Student: The target is the EKC/KEOPS complex subunit BUD32 from Hypocreales: MADNSVEYPNVEYPGGFGIHDVIGYGNSSLLVLDSRTLETVTAIKKPLDANGALHVDRERQIYERFARQGGHGGLLKYYGTVENGIRLEYAARHDLDTPDVIEQPLHVRRRWIMQIAVALCFIHGAGVIHGDLRRANILVDDKLHAKVADFAGSSLDLSPLLIESPAFNPYYTPLSTKGDIYAFDQI

The starting nanobody, numbered sequentially along its chain, is: QVQLVESGGGLVQPGGSLRLSCVDSRSISNDDVHNWYRQAPGKERELVAALLRGGYALYADSVKGRFTISRDNAKNTVYLQMRDLKPEDTAVYYCNLPREPGSRDGPWGQGTQVTVSS

Folding the sequences together gives this model.
């Protein structure tokens, strides 16, 4: 009878990588782990389609802006472009919605709140509005330090956001840093 | 509680076809990720195919062109259509719903045996 199943387009990996290197996927991008770097393990974020290329390019511009502003420990390290993607620090403990991460002691969780707040100050001072600040976009490294991540939908110099986020407060129209502050209070 | 139930395995001759099903207890959508893994005797479980958020598929090189992942949201079911089966495809096949990208901690089904033998 009717077969309503949907097949999907296949994705090509970055050169030299395969399915075993995939560590994550976003709406329009693929994350692969690169353990071949002599000094550190990194993640490559590669667009899946033309819309993803727009988002990865926005994120690239934002990380380059952060680099010009001196960088900040509350952000993933940025290692530059790789073909049509970007290379970023790998955060081994994943995000704040991860069960092991959720169950950390109060003093660790309080430290994360401070780290996120300090990172947000740097982000806003660099002319960036995150636009989707939520627990899934706060990563934790192997030293239990919080890192604000995922700038693919973010605003740079008041450009329009590339994402619609329920976390971002619509009461702060026109676009402003206050939407991120509202989202931060919800974390 | 999310529950995943695999079915459709069996004994098949080389060159044959099987269609595996994974019924997800949730309502599923294009925003959900589903993996197919397999485990051959004496080997570690390996990722064979994945259905990504946003509607993209990944395949291991060993099955690319022969296996197709698909989804029917109305039936809460993900499929693995396997064609041109080879003896090295013999394994228990598992459906997996990752808790987060890159994680193997998500719910697993109990598995369905595929045996390719002449």
């Amino acid at each position: 009878m009717a077969d309503n199943s949907v097949e999907y387009p296949n994705v090509e990996y970055p050169g030299g990588f395969g399915i075993h290197d995939v560590i994550g996927y976003g709406n329009s991008s693929l994350l692969v782990l690169d353990s071949r770097t002599l000094e550190t393990v990194t993640a490559i974020k590669k667009p899946l389609d033309a819309n993803g290329a727009l988002h990865v390019d926005r994120e690239r511009q934002i990380y380059e802006r952060f680099a010009r502003q001196g960088g900040h420990g509350g952000l993933l390290k940025y290692y530059g472009t790789v073909e049509n993607g970007i290379r970023l620090e790998y955060a081994a403990r994943h995000d704040l919605d991860t069960p092991d991460v959720i169950e950390q002691p109060l003093h660790v969780r309080r430290r994360w709140i401070m780290q996120i707040a300090v990172a947000l100050c740097f982000i806003h001072g660099a002319g960036v509005i995150h636009g989707d600040l939520r627990r899934a976009n706060i990563l934790v490294d192997d030293k239990l330090h919080a890192k604000v991540a995922d700038f693919a939908g973010s605003s740079l110099d008041l450009s329009p956001l590339l994402i619609e986020s329920p976390a971002f407060n619509p009461y702060y129209t026109p676009l402003s840093t206050k939407g991120d502050i509202y989202a931060f209070d919800q974390i | 509680q999310v529950q995943l139930v695999e079915s459709g395995g069996g004994l098949v001759q080389p060159g044959g076809s099987l269609r595996l099903s994974c019924v997800d207890s949730r309502s599923i959508s294009n925003d959900d990720v589903h993996n197919w893994y397999r485990q051959a005797p004496g080997k570690e479980r390996e990722l064979v195919a994945a259905l990504l958020r946003g509607g993209y598929a990944l395949y291991a090189d060993s099955v690319k062109g022969r296996f197709t992942i698909s989804r029917d949201n109305a039936k809460n079911t993900v499929y693995l259509q396997m064609r041109d089966l080879k003896p090295e495809d013999t394994a228990v096949y598992y459906c997996n719903l990752p808790r987060e990208p890159g994680s193997r901690d998500g719910p697993w089904g109990q598995g369905t045996q595929v045996t390719v033998s002449s």

Tutor: All structures and effects here come from comparing computer predictions of the interface, not from measurement.

Student: What does L58R do? In CDR2, Leu58 nestles among the target's Val11, Tyr13, Ile19, Val22, Tyr25 and Leu30.

Tutor: It is computed to be strongly unfavorable, and no reliable binding mode emerges. Those neighbors form a hydrophobic pocket, where burying a charge is probably costly. Leucine stays.

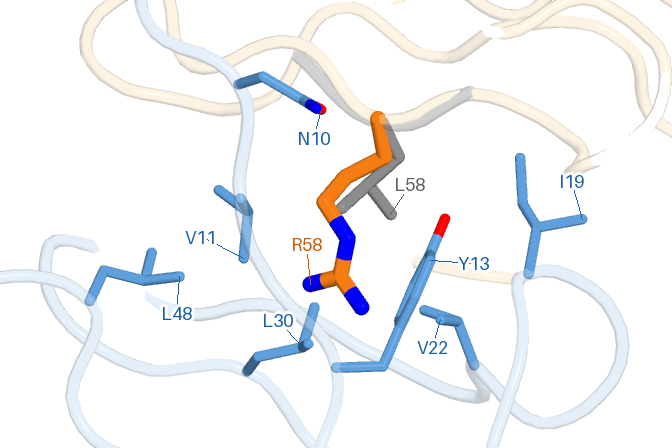
L58R overlaid on the parent's pose near target Val11, Ile19 and Leu30, with the old side chain gray, the new one orange and target residues blue. Only one of the repeated predictions is pictured each time, with dashes for its possible hydrogen bonds; the text goes by what most predictions agree on, which may be fewer bonds.

Student: And G102D? Gly102, in CDR3, has no consistent contact with the target.

Tutor: The prediction is essentially unchanged. Asp102 hydrogen-bonds to the backbone of target Tyr25, and framework Ser70 gains a bond to target Ser5. Such bonds may only replace those made with water. The mutation is not kept.

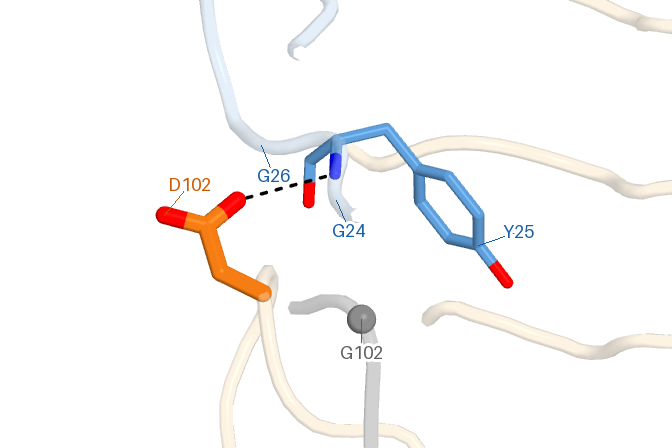
G102D beside target Gly24, Tyr25 and Gly26, with the old binder overlaid on the new pose.

Student: How about A57Y+L58V? In CDR2, Ala57 pairs its backbone with those of target Pro9 and Val11, while Leu58 fills that pocket.

Tutor: This design is a far poorer predicted binder, with no dependable placement, and is dropped. Tyrosine might crowd the backbone pairing, or the shorter valine might underfill the pocket; the effects cannot be separated.

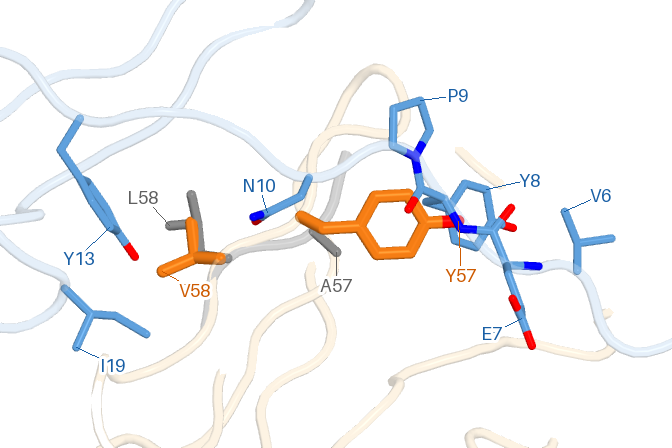
A57Y+L58V overlaid on the parent's pose near target Tyr8, Pro9, Tyr13 and Ile19.

Student: What about R99H in CDR3, where Arg99 only grazes target Asp97, Thr98 and Pro99?

Tutor: It is computed to be neutral. His99 makes no lasting contact, suggesting that the arginine's fleeting ones contribute little. The parent sequence stands.

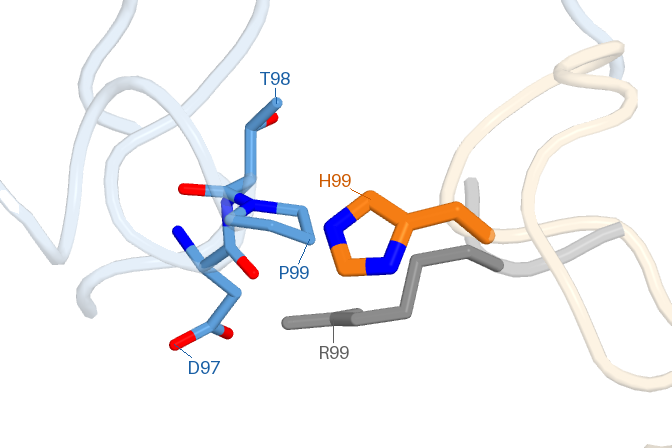
R99H with target Asp97, Thr98 and Pro99.

Student: Take L52R+R99G. Leu52, in CDR2, rests against target Tyr25, and Arg99 has just those glancing contacts.

Tutor: The pair is computed to be unfavorable and is discarded; its position on the target is uncertain. Since Arg99 seems dispensable, I suspect the charge replacing leucine beside the aromatic ring, but glycine could also loosen CDR3.

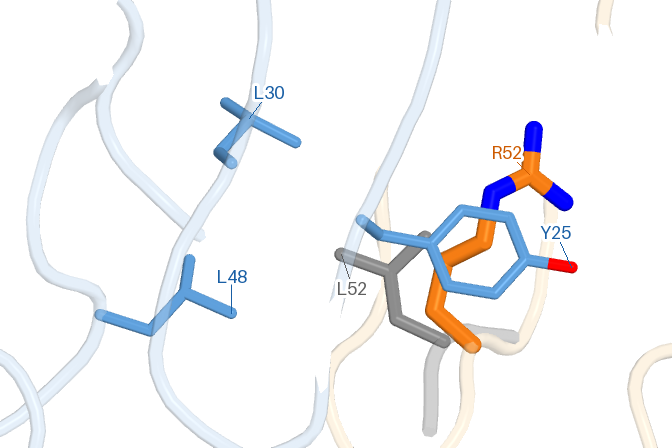
L52R with target Tyr25, Leu30 and Leu48.

Student: What happens with P101I? Pro101, in CDR3, lies against target Gly24.

Tutor: That gives a better predicted binder, which becomes the parent sequence. Ile101 reaches target Val22 and Tyr25, although the binder's Tyr56 loses touch with target Pro9. The branched hydrocarbon probably covers this nonpolar patch better than proline's compact ring.

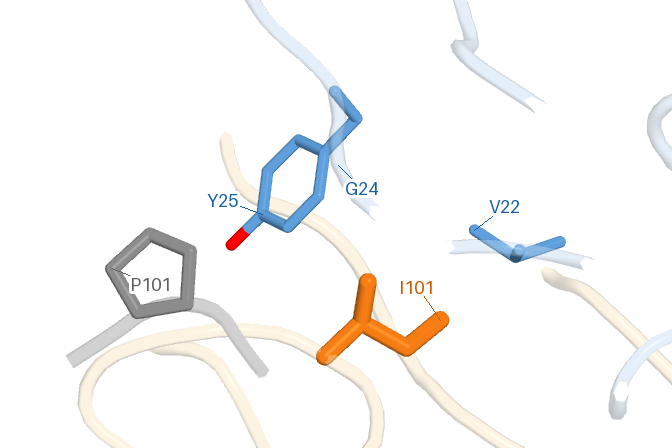
P101I near target Val22, Gly24 and Tyr25, with the old binder overlaid on the new pose.

Student: And A57G, at the alanine whose backbone bonds to target Pro9 and Val11?

Tutor: The computed effect is unfavorable, so alanine remains. Gly57 keeps the same hydrogen bonds, so the contacts don't explain it. Perhaps glycine's flexibility makes the pairing costlier to hold.

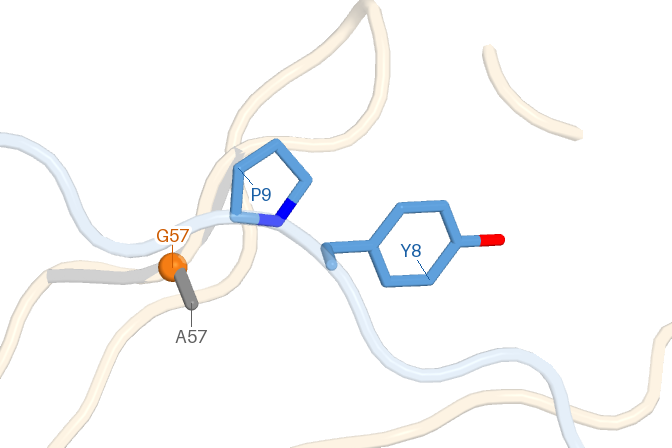
A57G with target Tyr8 and Pro9.

Student: What does G55L do? Gly55, in CDR2, just brushes target Tyr8 and Pro9.

Tutor: It makes no real difference to the prediction and is left out. Leu55 only skims those residues and target Asn27, apparently finding no pocket. The binder's Tyr56 regains target Pro9, while its Asn30 loses a hydrogen bond to target Tyr8.

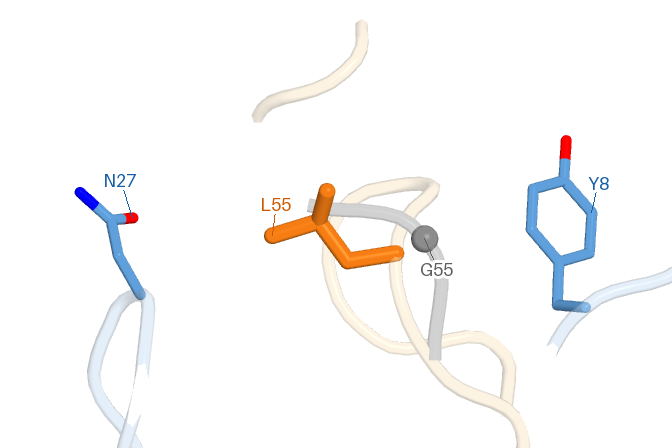
G55L with target Tyr8 and Asn27.

Student: How does I101G fare, given that Ile101 leans on target Val22 and Tyr25?

Tutor: It is a poorer predicted binder. Gly101 loses both and merely grazes target Asp95. Contacts gained by the binder's Tyr56 and Ser70, with target Pro9 and Ser5 respectively, don't compensate. This supports the inference that nonpolar bulk matters here, and isoleucine is retained.

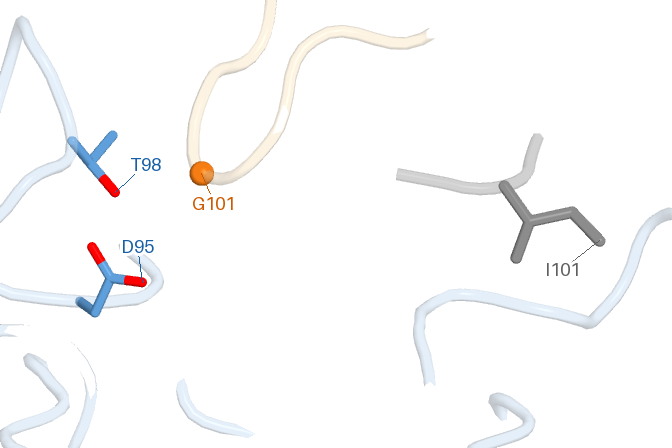
I101G with target Asp95 and Thr98, the old binder overlaid on the new pose.

Student: What about A57D, again where the binder's backbone meets target Pro9 and Val11?

Tutor: Aspartate is computed to be highly unfavorable, leaving no credible docked arrangement. A carboxylate so near the paired backbones may be stripped of water without finding a partner. Alanine stays, seemingly suited by being small and uncharged yet stiffer than glycine.

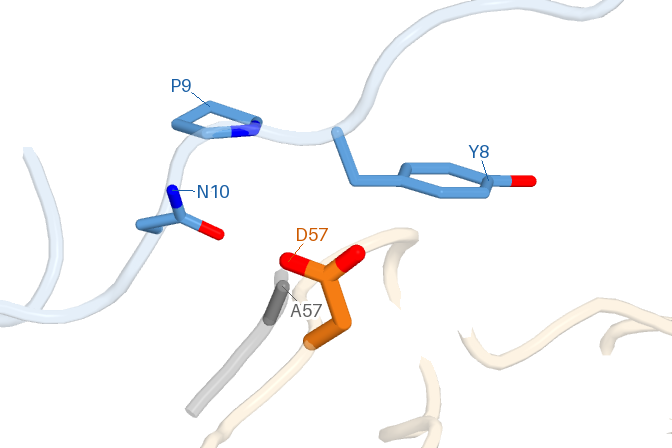
A57D with target Tyr8, Pro9 and Asn10.

Student: And L58Y? Leu58 currently touches target Val11, Tyr13, Ile19, Val22 and Leu30.

Tutor: The design is a much poorer predicted binder, and the complex cannot be modelled with confidence. The pocket probably lacks room for a rigid ring with a polar tip. The parent sequence is unchanged.

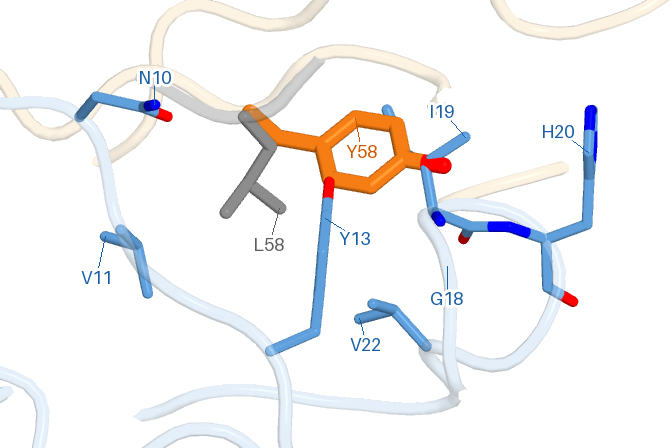
L58Y overlaid on the parent's pose near target Val11, Tyr13, Ile19 and Val22.

Student: What of R53G in CDR2? In the parent sequence, Arg53 lies along target Tyr25 and hydrogen-bonds to it.

Tutor: This mutation is computed to be favorable and is carried forward. Gly53 bonds to Tyr25 through its backbone, while the binder's Asn30 loses its bond to target Tyr8. Glycine may let the loop settle more comfortably, with no long side chain to immobilize, though the contacts alone don't show why.

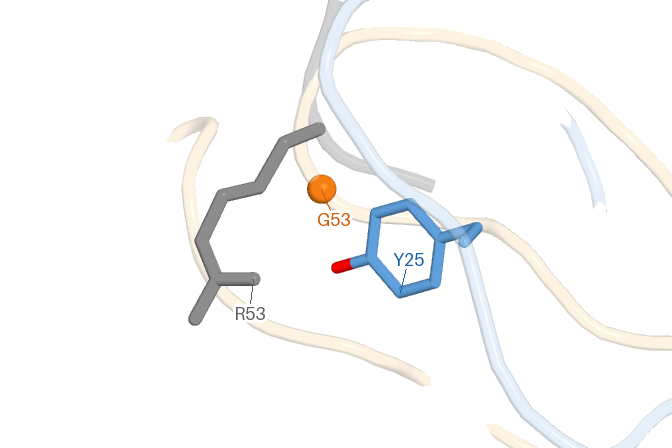
R53G with target Tyr25.

Student: How about L58A, with Leu58 still in its pocket between target Val11, Tyr13, Ile19, Val22 and Leu30?

Tutor: Predicted binding is far poorer, so it is not adopted. Ala58 reaches only Val11 and Ile19, presumably leaving a cavity, and framework Lys64 loses a salt bridge to target Glu12. New hydrogen bonds from the binder's Tyr56 to target Leu48's backbone, and from its Ser70 to target Ser5, don't make up for that.

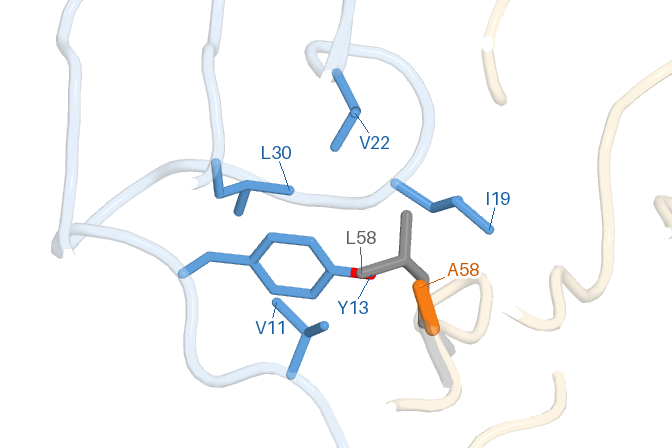
L58A with target Val11, Tyr13, Ile19, Val22 and Leu30.

Student: And G54N+L58A? Gly54, in CDR2, has no regular partner on the target, and Leu58 has the same pocket contacts.

Tutor: Together they are computed to be favorable, and both enter the parent sequence. Asn54 sits against target Tyr25 and Asn27 and hydrogen-bonds to the backbone of target Gly26. Ala58 again touches only target Val11 and Ile19, and the binder's Ile101 slips off Tyr25. Because L58A alone fares so badly on the same parent, Asn54 appears responsible for the rescue, perhaps by anchoring CDR2 beside the pocket. Without G54N alone, we can't tell whether alanine now helps or is merely tolerated.

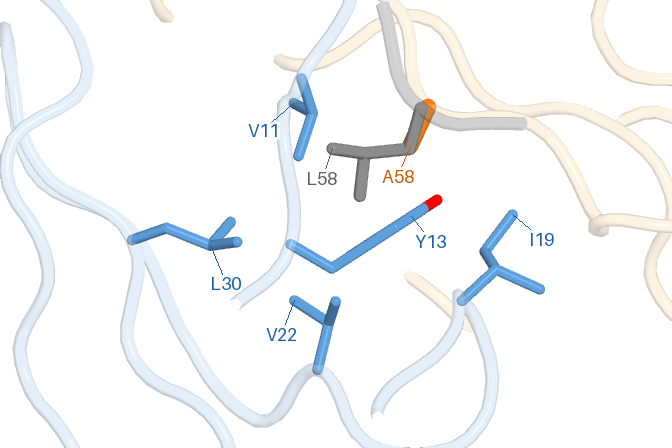
L58A, from G54N+L58A, with target Val11, Tyr13, Ile19, Val22 and Leu30.

Student: What does Y56T do? Tyr56, in CDR2, contacts target Pro9 and Leu48, and hydrogen-bonds to Asp49 and the Leu48 backbone.

Tutor: It is computed to be sharply unfavorable, with no trustworthy binding mode. Threonine keeps a hydroxyl, but probably lacks both the reach for those bonds and the ring's broad surface. Tyrosine stays.

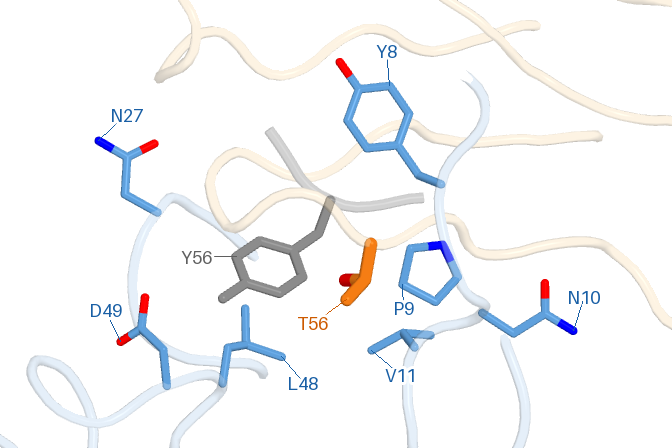
Y56T with target Pro9, Leu48 and Asp49.

Student: Which design is best overall?

Tutor: The one with R53G+G54N+L58A+P101I. It is a far better predicted binder than the start, with a moderately confident modelled interface: QVQLVESGGGLVQPGGSLRLSCVDSRSISNDDVHNWYRQAPGKERELVAALLGNGYAAYADSVKGRFTISRDNAKNTVYLQMRDLKPEDTAVYYCNLPREIGSRDGPWGQGTQVTVSS

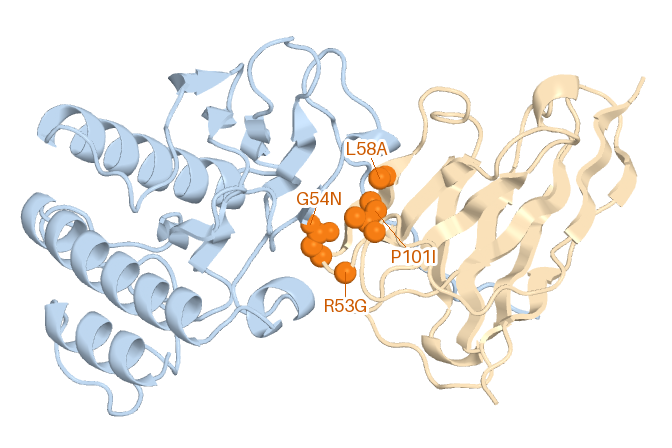
The final complex, with the target pale blue, the binder pale orange and side chains that differ from the start as orange spheres.

Student: What does this target want from a binder?

Tutor: In the models, CDR2 carries the core of the interface, while framework residues including Arg19, Arg71 and Tyr79 hold the target's N-terminal loop, though these were never mutated. The predictions favor tyrosine at binder position 56, reaching target Leu48 and Asp49, and alanine at 57, pairing with that loop's backbone. Around target Tyr25 they favor glycine at 53, asparagine at 54 and, less certainly, leucine at 52. Position 101 does best with a sizable nonpolar side chain against target Val22. The pocket at 58 suits leucine, with alanine succeeding only alongside Asn54.

The mutations tried at 55, 99 and 102 offer no predicted gain. The predictions argue against aspartate at 57, arginine or tyrosine at 58, threonine at 56, and glycine at 57 or 101.